Target: an MI domain-containing protein from Petrosaviidae.

Target sequence: MPSAPVTSPTPSQKTTAAPKSNPNELRKKTISLLEEYFHIRMLDEALECVKELQRPEYYPEVVKEAINLALDKGSNFVDPAVKLLEFLYSKKVFTPQDLATGCLLYGSMVDEIAIDLCQ

Starting binder sequence: DKEHEKKLREALKEMLEAMYDLRQKIKKILKEIEEGDDENKAERKALIKMFIKELKEAAYELEDFFTSIAEQMKEDEEEEKEEEEDEDEEED

The two are predicted to dock like this:
């Protein structure tokens, strides 16, 4: 009978985060919460929805989508997008690094459009 | 804090408005390419490539801005910690 020399107190896993293997579902949820915000313009509701994603590593993608949707919807959506990003920053939900990475992701998305269209 | 929030709001507004204008130019040219003939297609592709480059550069400029805020916040936190230590030593 092999017996372990020590009883390991190691928990087998900490599974408090949602699975990362479903980025399509996260994207759909993100677009949905942003579309609702742009319709209702309620910052506290948007804050709650972003926190309910429970995926802080996805926040740069939320930043990217907020910028993309605002610019796609029209100039009237610039101010609400600015207010949303500033609000989430002021509430310590988005870090400056999240905002920076989101802008980087947006720039990468634009670059892909250039490759597809100009070849 | 409040200074960083004001700078953030101002930079976001200025840059997103500029990016919107660039995106509208790109959208207009994309529609012209889709509906246009071949005679002007090369010129239109050159224009759209230029505006796409400018849009990408604006996004990266905003990224650099936020990175600088992150660096300043790190420096402010270090200064605030030093000030707290000095205040504790001056109390008699």
């Amino acid at each position: 009978m092999p017996s372990a020399p020590v009883t390991s107190p190691t928990p087998s896993q900490k599974t408090t985060a949602a699975p990362k293997s479903n980025p399509n579902e996260l994207r759909k949820k993100t677009i949905s919460l942003l579309e609702e915000y742009f319709h209702i313009r309620m910052l506290d509701e948007a804050l709650e929805c972003v926190k309910e994603l429970q995926r802080p590593e996805y926040y740069p993608e939320v930043v990217k989508e907020a910028i993309n949707l605002a610019l796609d919807k029209g100039s009237n959506f610039v101010d609400p997008a600015v207010k949303l990003l500033e609000f989430l920053y002021s509430k310590k939900v988005f870090t400056p690094q999240d905002l920076a990475t989101g802008c980087l992701l947006y720039g990468s998305m634009v670059d892909e459009i250039a490759i597809d269209l100009c070849q | 804090d409040k200074e960083h929030e004001k700078k953030l709001r101002e930079a976001l507004k200025e840059m997103l408005e500029a990016m919107y204008d660039l995106r509208q130019k790109i959208k207009k040219i994309l529609k012209e390419i889709e509906e246009g003939d071949d005679e002007n297609k090369a010129e239109r592709k050159a224009l759209i490539k230029m505006f796409i480059k400018e849009l990408k550069e604006a996004a990266y400029e905003l990224e650099d801005f936020f990175t600088s805020i992150a660096e300043q916040m790190k420096e402010d936190e270090e200064e605030e910690k030093e000030e707290e230590e000095d205040e504790d030593e001056e109390e008699d």

Nothing here was measured; every structure and every effect on binding is a computed prediction.

## Trial 1

Q: Binder Glu5 and Glu17 lie near like charges on target Glu86 and Asp79, Lys45 grazes the target's tail, and Lys56 salt-bridges to target Asp111. Against the starting baseline, is p.Glu5Ser + p.Glu17Trp + p.Lys45Phe + p.Lys56Gln positive, negative or null for predicted affinity?

A: Null, most likely, so the baseline stays. Ser5 and Trp17 hydrogen-bond to those target acids, while Gln56 trades the salt bridge for a bond to target Gly107's backbone. Relieved repulsion may offset lost attraction.

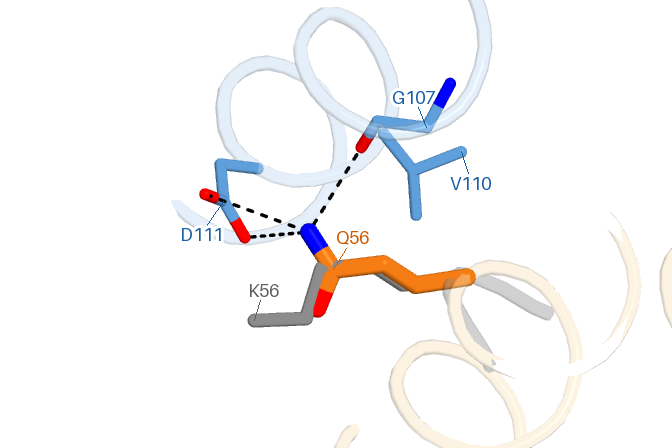
p.Lys56Gln (old side chain gray, new orange) beside target Gly107, Val110 and Asp111 (blue). Only one of the repeated predictions is pictured each time, with dashes for its possible hydrogen bonds; the text goes by what most predictions agree on, which may be fewer bonds.

## Trial 2

Q: Binder Ile52 rests on target Val110, Ile113 and Ala114, Lys56 pairs with target Asp111, and Lys27 and Lys45 make only glancing contact. Is p.Lys27His + p.Lys45Thr + p.Ile52Leu + p.Lys56Tyr a predicted upgrade or downgrade?

A: A large downgrade. Leu52 keeps the same partners, but Tyr56 cannot form the salt bridge. Since glutamine was tolerated there, ring bulk may matter more than lost charge.

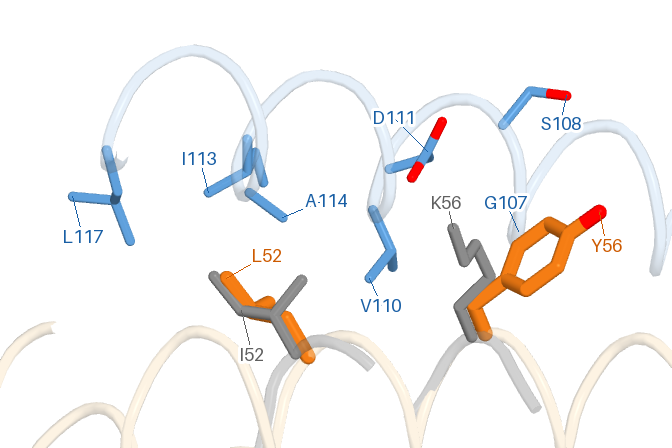
p.Ile52Leu and p.Lys56Tyr with target Gly107, Val110, Asp111, Ile113 and Ala114.

## Trial 3

Q: Binder Phe66 covers target Leu99, Ala100 and Cys103, Ile52 sits by target Val110, and Glu34 has no stable partner. Would p.Glu34Leu + p.Ile52Lys + p.Phe66Leu be a gain or a loss for modelled binding?

A: A large loss. The binder shifts, Lys52 hardly reaches the target, and Leu66 meets target Pro96 and Leu99 instead. The smaller side chain may underfill the ring's hydrophobic site.

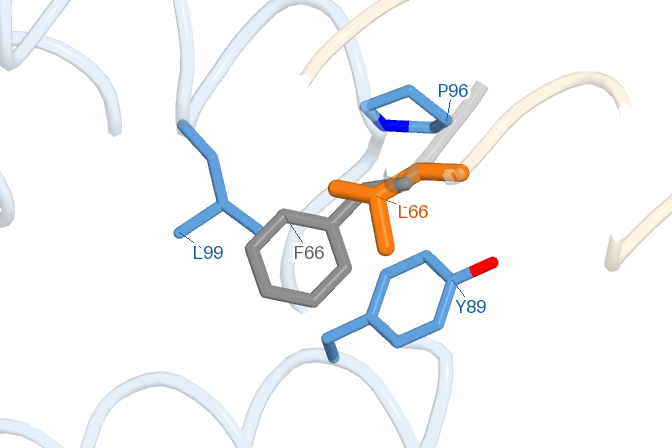
p.Phe66Leu near target Tyr89, Pro96 and Leu99, with the old binder laid onto the new pose.

## Trial 4

Q: Binder Leu8 touches target Glu86 and Tyr89, Leu12 target Val82 and Leu85, and Met73 target Pro96; Glu17 is near target Asp79. Is p.Leu8Ile + p.Leu12Lys + p.Glu17His + p.Met73Leu a predicted upgrade over the baseline?

A: No, it is a large downgrade, and the binder finds no reliable placement. Burying the charge of Lys12 against hydrophobic residues is a plausible cause.

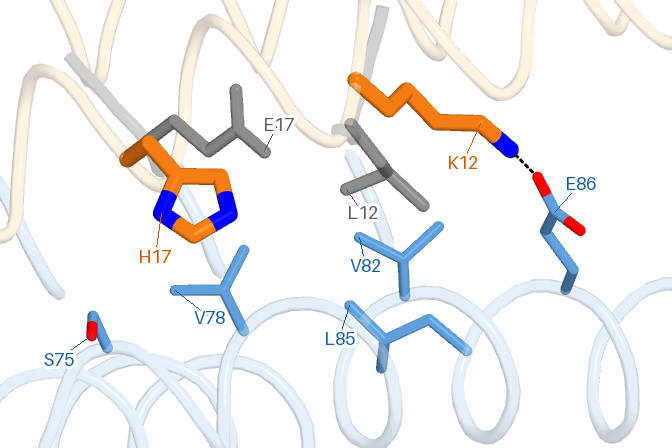
p.Leu12Lys and p.Glu17His with target Val78, Val82 and Leu85.

## Trial 5

Q: Binder Arg23 hydrogen-bonds to target Asn68 and Tyr106 and salt-bridges to Asp72. Binder Glu5 neighbors target Glu86, and Leu30 touches target Leu117. Does p.Glu5Asp + p.Arg23Tyr + p.Leu30Thr leave predicted binding unchanged?

A: Yes, essentially, and the baseline stays. Tyr23 lies against target Leu71 and hydrogen-bonds to Asp72, perhaps standing in for arginine. Asp5 keeps the repulsion and Thr30 keeps its partner.

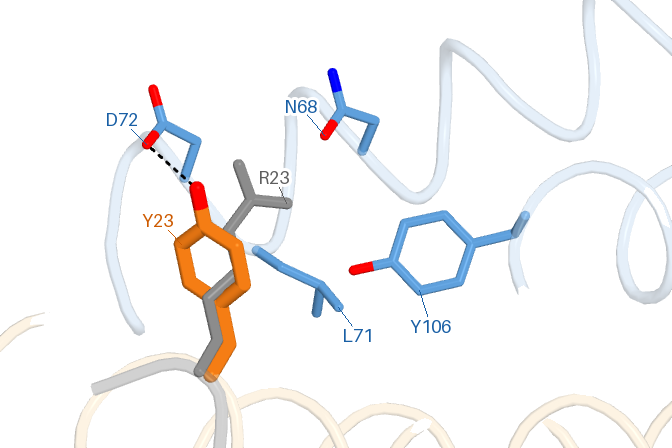
p.Arg23Tyr with target Asn68, Leu71, Asp72 and Tyr106.

## Trial 6

Q: Binder Leu55 contacts target Tyr106 and Val110, Leu62 contacts target Cys103, and Glu17 and Lys56 face target acids. Is computed binding diminished in p.Glu17Met + p.Leu55Met + p.Lys56His + p.Leu62Tyr?

A: Yes, greatly. Met55 loses target Tyr106, and Tyr62 only brushes Cys103. Poorer hydrophobic fit probably outweighs His56's hydrogen bonds to target Gly107 and Asp111.

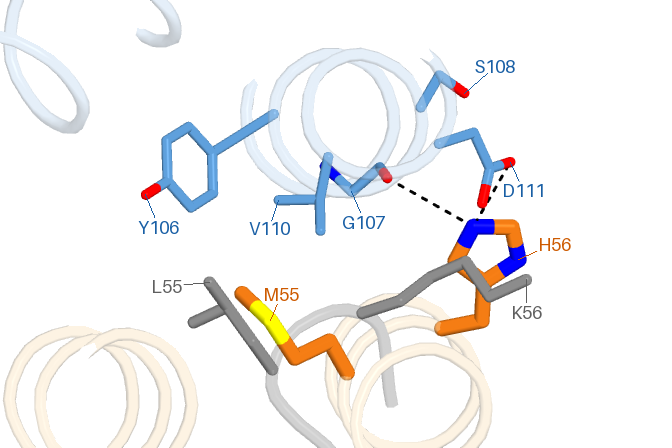
p.Lys56His and p.Leu55Met with target Tyr106, Gly107, Val110 and Asp111.

## Trial 7

Q: Binder Glu5 and Leu8 adjoin target Glu86, Leu16 touches target Ile67, and Tyr60 covers target Leu104 and Gly107. Rate p.Glu5Arg + p.Leu8Val + p.Leu16Val + p.Tyr60Asp as positive, negative or null for predicted affinity.

A: Strongly negative, most likely. Arg5 gains a salt bridge to target Glu86, but Val16 exchanges Ile67 for Val78 and Asp60 loses contact. One ion pair seemingly cannot repay the lost hydrophobic cover.

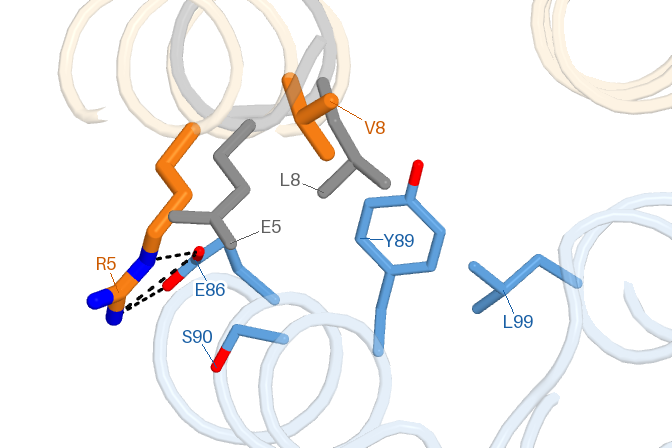
p.Glu5Arg and p.Leu8Val with target Glu86, Tyr89 and Ser90.

## Trial 8

Q: Binder Arg23 pairs with target Asp72, Ile52 leans on target Val110, Ala59 skims target Cys103, Tyr106 and Gly107, and Gln24 is free. For modelled binding, is p.Arg23Phe + p.Gln24Met + p.Ile52Ala + p.Ala59Gly an upgrade or a downgrade?

A: A large downgrade. Phe23 keeps only target Leu71, lacking the hydroxyl that let tyrosine bond to Asp72. Ala52 makes scant contact, and Gly59 may destabilize the binder's second helix.

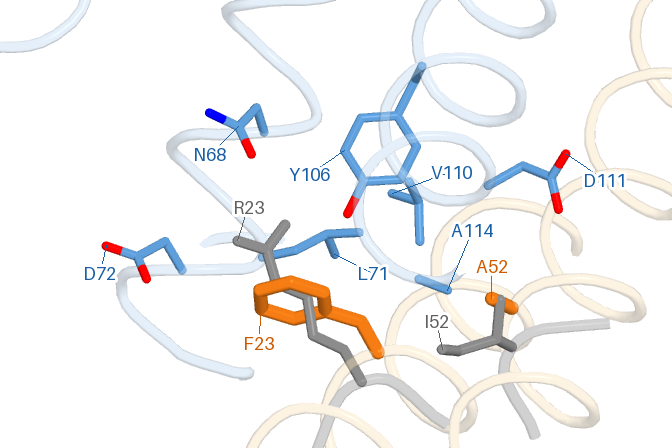
p.Arg23Phe and p.Ile52Ala with target Leu71, Asp72, Val110 and Ala114.

## Trial 9

Q: Binder Leu8 rests on target Glu86 and Tyr89, Met19 on target Leu71 and Tyr106, and Ala59 lies near that same tyrosine. Would p.Leu8Ala + p.Met19Glu + p.Ala59Lys be a predicted gain or loss?

A: A large loss, with no dependable binding arrangement. Glu19 and Lys59 probably bring charge into a mostly nonpolar region, while Ala8 offers less surface to pack.

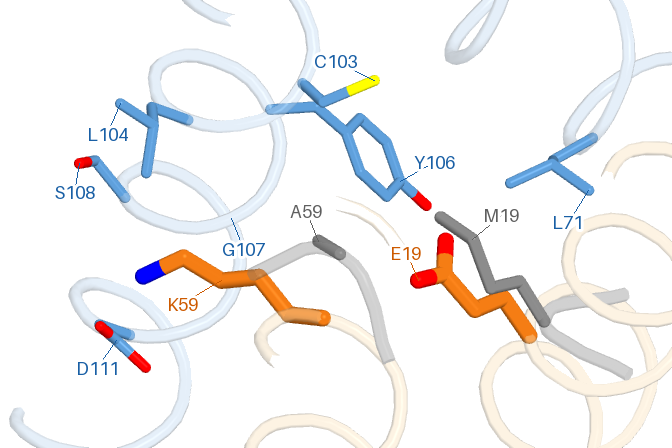
p.Ala59Lys and p.Met19Glu with target Leu71, Cys103, Tyr106 and Gly107.

## Trial 10

Q: Binder Tyr20 lies on target Leu71, Gly74 and Ser75, Glu63 lies on target Ala100 and Leu104, and Glu34 is free. Is p.Tyr20Ser + p.Glu34Leu + p.Glu63Ala a predicted upgrade over the baseline?

A: Yes, it is an upgrade and becomes the baseline. Ala63 keeps its nonpolar partners without carrying a charge. Ser20 makes little contact, but removing the ring may let the first helix settle: binder Gln24 and Lys27 now hydrogen-bond to the backbone of target Leu71 and Asp72. Leu34 remains free, and no substitution can take sole credit.

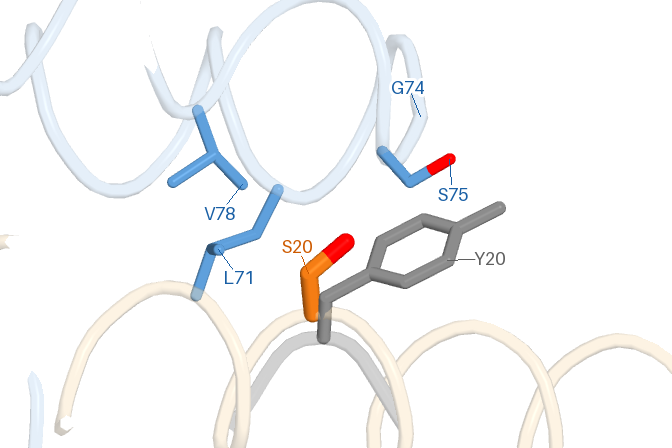
p.Tyr20Ser with target Leu71, Gly74, Ser75 and Val78.

## Trial 11

Q: Binder Arg23 pairs with target Asp72, Gln24 bonds to target Leu71, Ala63 meets target Ala100 and Leu104, and Ala70 meets target Pro96 and Gln97. Does p.Arg23Asn + p.Gln24Arg + p.Ala63Arg + p.Ala70Leu leave computed binding unchanged?

A: No, it goes down. Asn23 takes over the bond to target Leu71 and Lys27 the salt bridge, but Arg63 loses Leu104 and Leu70 loosens its contacts. Both sites may suit smaller side chains.

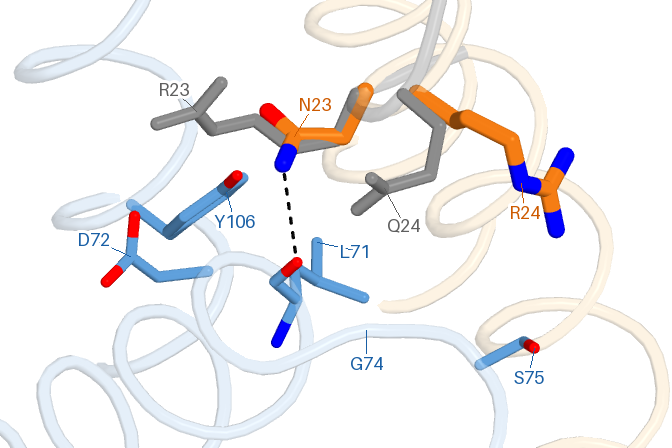
p.Arg23Asn and p.Gln24Arg with target Leu71, Asp72 and Ser75.

## Trial 12

Q: Binder Ile69 touches target Pro96, while Glu10 and Asp21 have no lasting contacts. Is predicted binding diminished in p.Glu10Ser + p.Asp21Lys + p.Ile69Phe?

A: No, it is about the same, and the baseline stays. Phe69 adds target Tyr89, but binder Met73 loses target Pro96 and Arg9 loses target Glu86, so the changes may cancel.

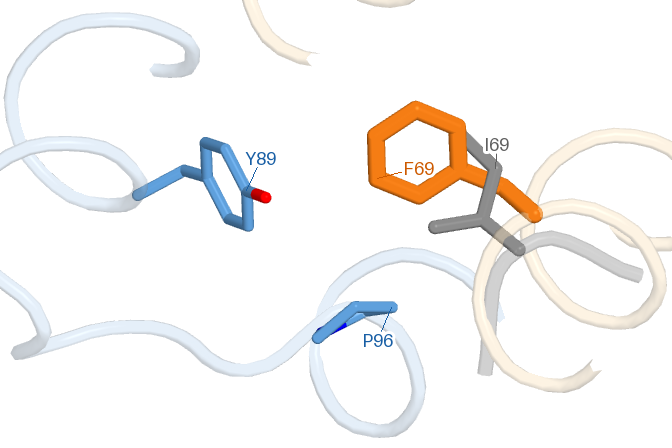
p.Ile69Phe with target Tyr89 and Pro96.

## Trial 13

Q: Binder Asp1 is free, Gln24 bonds to target Leu71, Leu30 grazes target Leu117, and Ile52 covers target Val110, Ile113 and Ala114. Rate p.Asp1Ser + p.Gln24Ile + p.Leu30Thr + p.Ile52Lys as positive, negative or null for predicted affinity.

A: Positive, most likely, and this becomes the baseline. Ile24 gives up its bond, but Lys52 rests on target Val110 and hydrogen-bonds to Asp111's backbone. Binder Thr30, Arg23 and Leu34 now reach target Ile115, Ile113 and Leu117 respectively, suggesting a better fit along this loop. Lys52 also appeared in trial 3, so its value may depend on its companions.

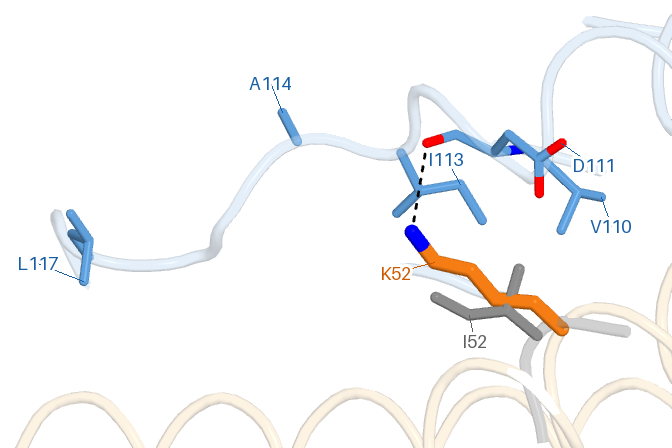
p.Ile52Lys with target Val110, Asp111, Ile113 and Ala114.

## Trial 14

Q: Binder His4 grazes target Tyr89, Glu17 neighbors target Asp79, Lys56 pairs with target Asp111, and Ala59 skims target Tyr106. Is p.His4Trp + p.Glu17Val + p.Lys56Val + p.Ala59Tyr a predicted upgrade or downgrade?

A: A large downgrade. Val56 retains only target Val110. Tyr59 presses against target Tyr106, apparently displacing binder Met19 and Leu55, which both lose that contact.

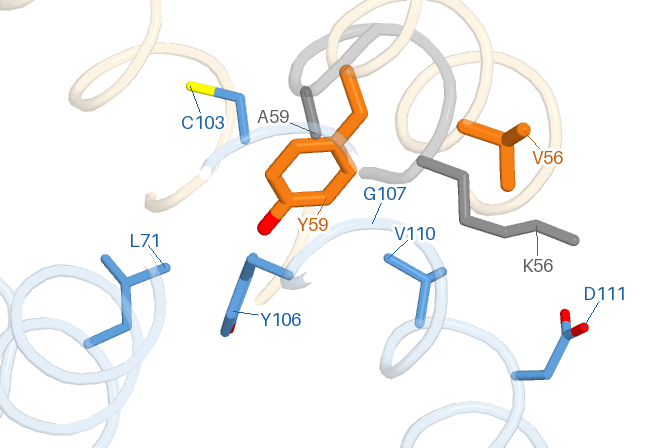
p.Ala59Tyr and p.Lys56Val with target Tyr106, Val110 and Asp111.

## Trial 15

Q: Binder Leu16 touches target Ile67, Lys27 bonds to target Asp72, Leu55 meets target Tyr106, and Tyr60 covers target Leu104. Would p.Leu16Tyr + p.Lys27Leu + p.Leu55Ile + p.Tyr60Phe be a gain or a loss for modelled binding?

A: A large loss. Phe60 keeps its partners, and Tyr16 reaches widely, from target Ile67 to Leu85. Yet Leu27 loses its bond, and Ile55 and Met19 lose target Tyr106. The ring at 16 may wedge the surfaces apart.

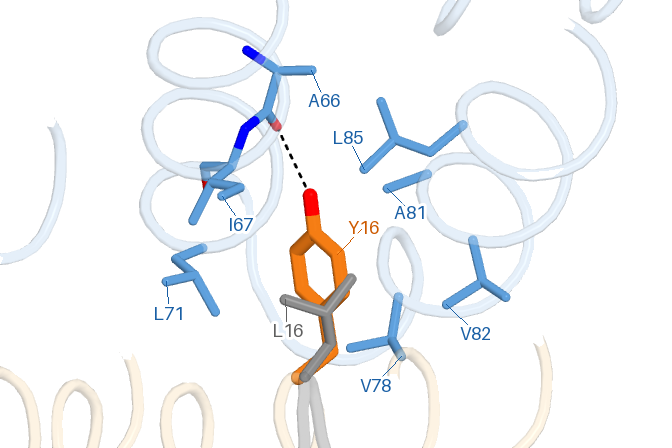
p.Leu16Tyr with target Ile67, Leu71, Val78, Val82 and Leu85.

## Trial 16

Q: Binder Arg9 salt-bridges to target Glu86, Leu12 rests on target Val82 and Leu85, and Leu62 on target Cys103. Is p.Arg9Trp + p.Leu12Trp + p.Leu62Phe a predicted upgrade over the baseline?

A: No, it is a downgrade. Trp9 trades the salt bridge for packing, Trp12 turns to target Leu99, and Phe62 keeps Cys103. Binder Glu5 and Leu8 lose contacts, suggesting that the added bulk displaces the first helix.

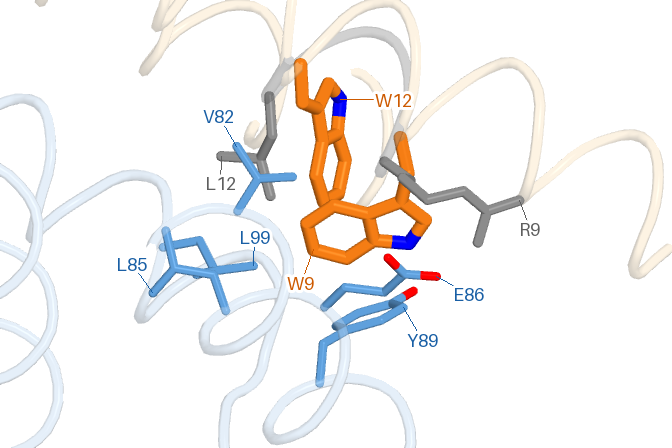
p.Arg9Trp and p.Leu12Trp with target Val82, Leu85, Glu86 and Leu99.

## What the target wants

The best design comes from trial 13 and also carries the substitutions of trial 10. Its interface is confidently modelled, and it is predicted to bind better than the start.

Final binder sequence: SKEHEKKLREALKEMLEAMSDLRIKIKKITKEILEGDDENKAERKALIKMFKKELKEAAYELADFFTSIAEQMKEDEEEEKEEEEDEDEEED

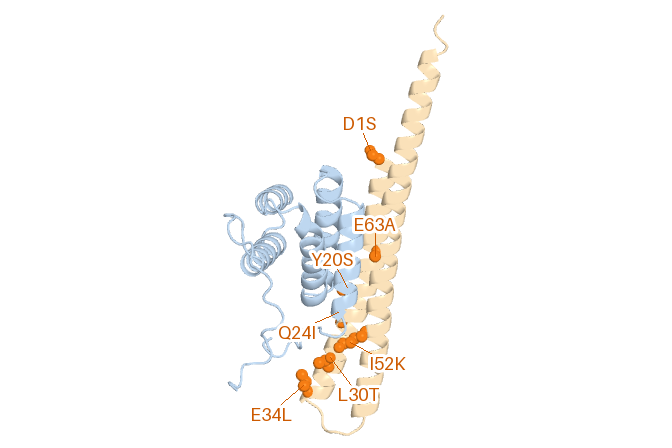
The final complex, with the target pale blue, the binder pale orange and side chains that differ from the start as orange spheres.

Substitutions came in groups, so preferences at single positions are inferences. The predictions favor a hydrophobic core of binder Leu8, Leu12, Leu16, Met19, Leu55, Tyr60, Leu62 and Phe66, covering the target's helices around Ile67, Leu71, Val82, Leu85, Tyr89 and Leu99 to Val110. Small residues appear to suit binder positions 20, 59, 63 and 70.

At the edges, they favor long side chains able to donate hydrogen bonds: binder Arg9 toward target Glu86, Arg23 and Lys27 toward target Asp72, and Lys52 and Lys56 toward target Asp111. Binder Thr30 and Leu34 extend the interface along the target's final loop, and positions 5, 17 and 69 tolerate some change.

The predictions disfavor charges in the core, shrinking its side chains, rings at binder positions 12, 16, 56, 59 or 62, and changes that pull Met19 or Leu55 away from target Tyr106.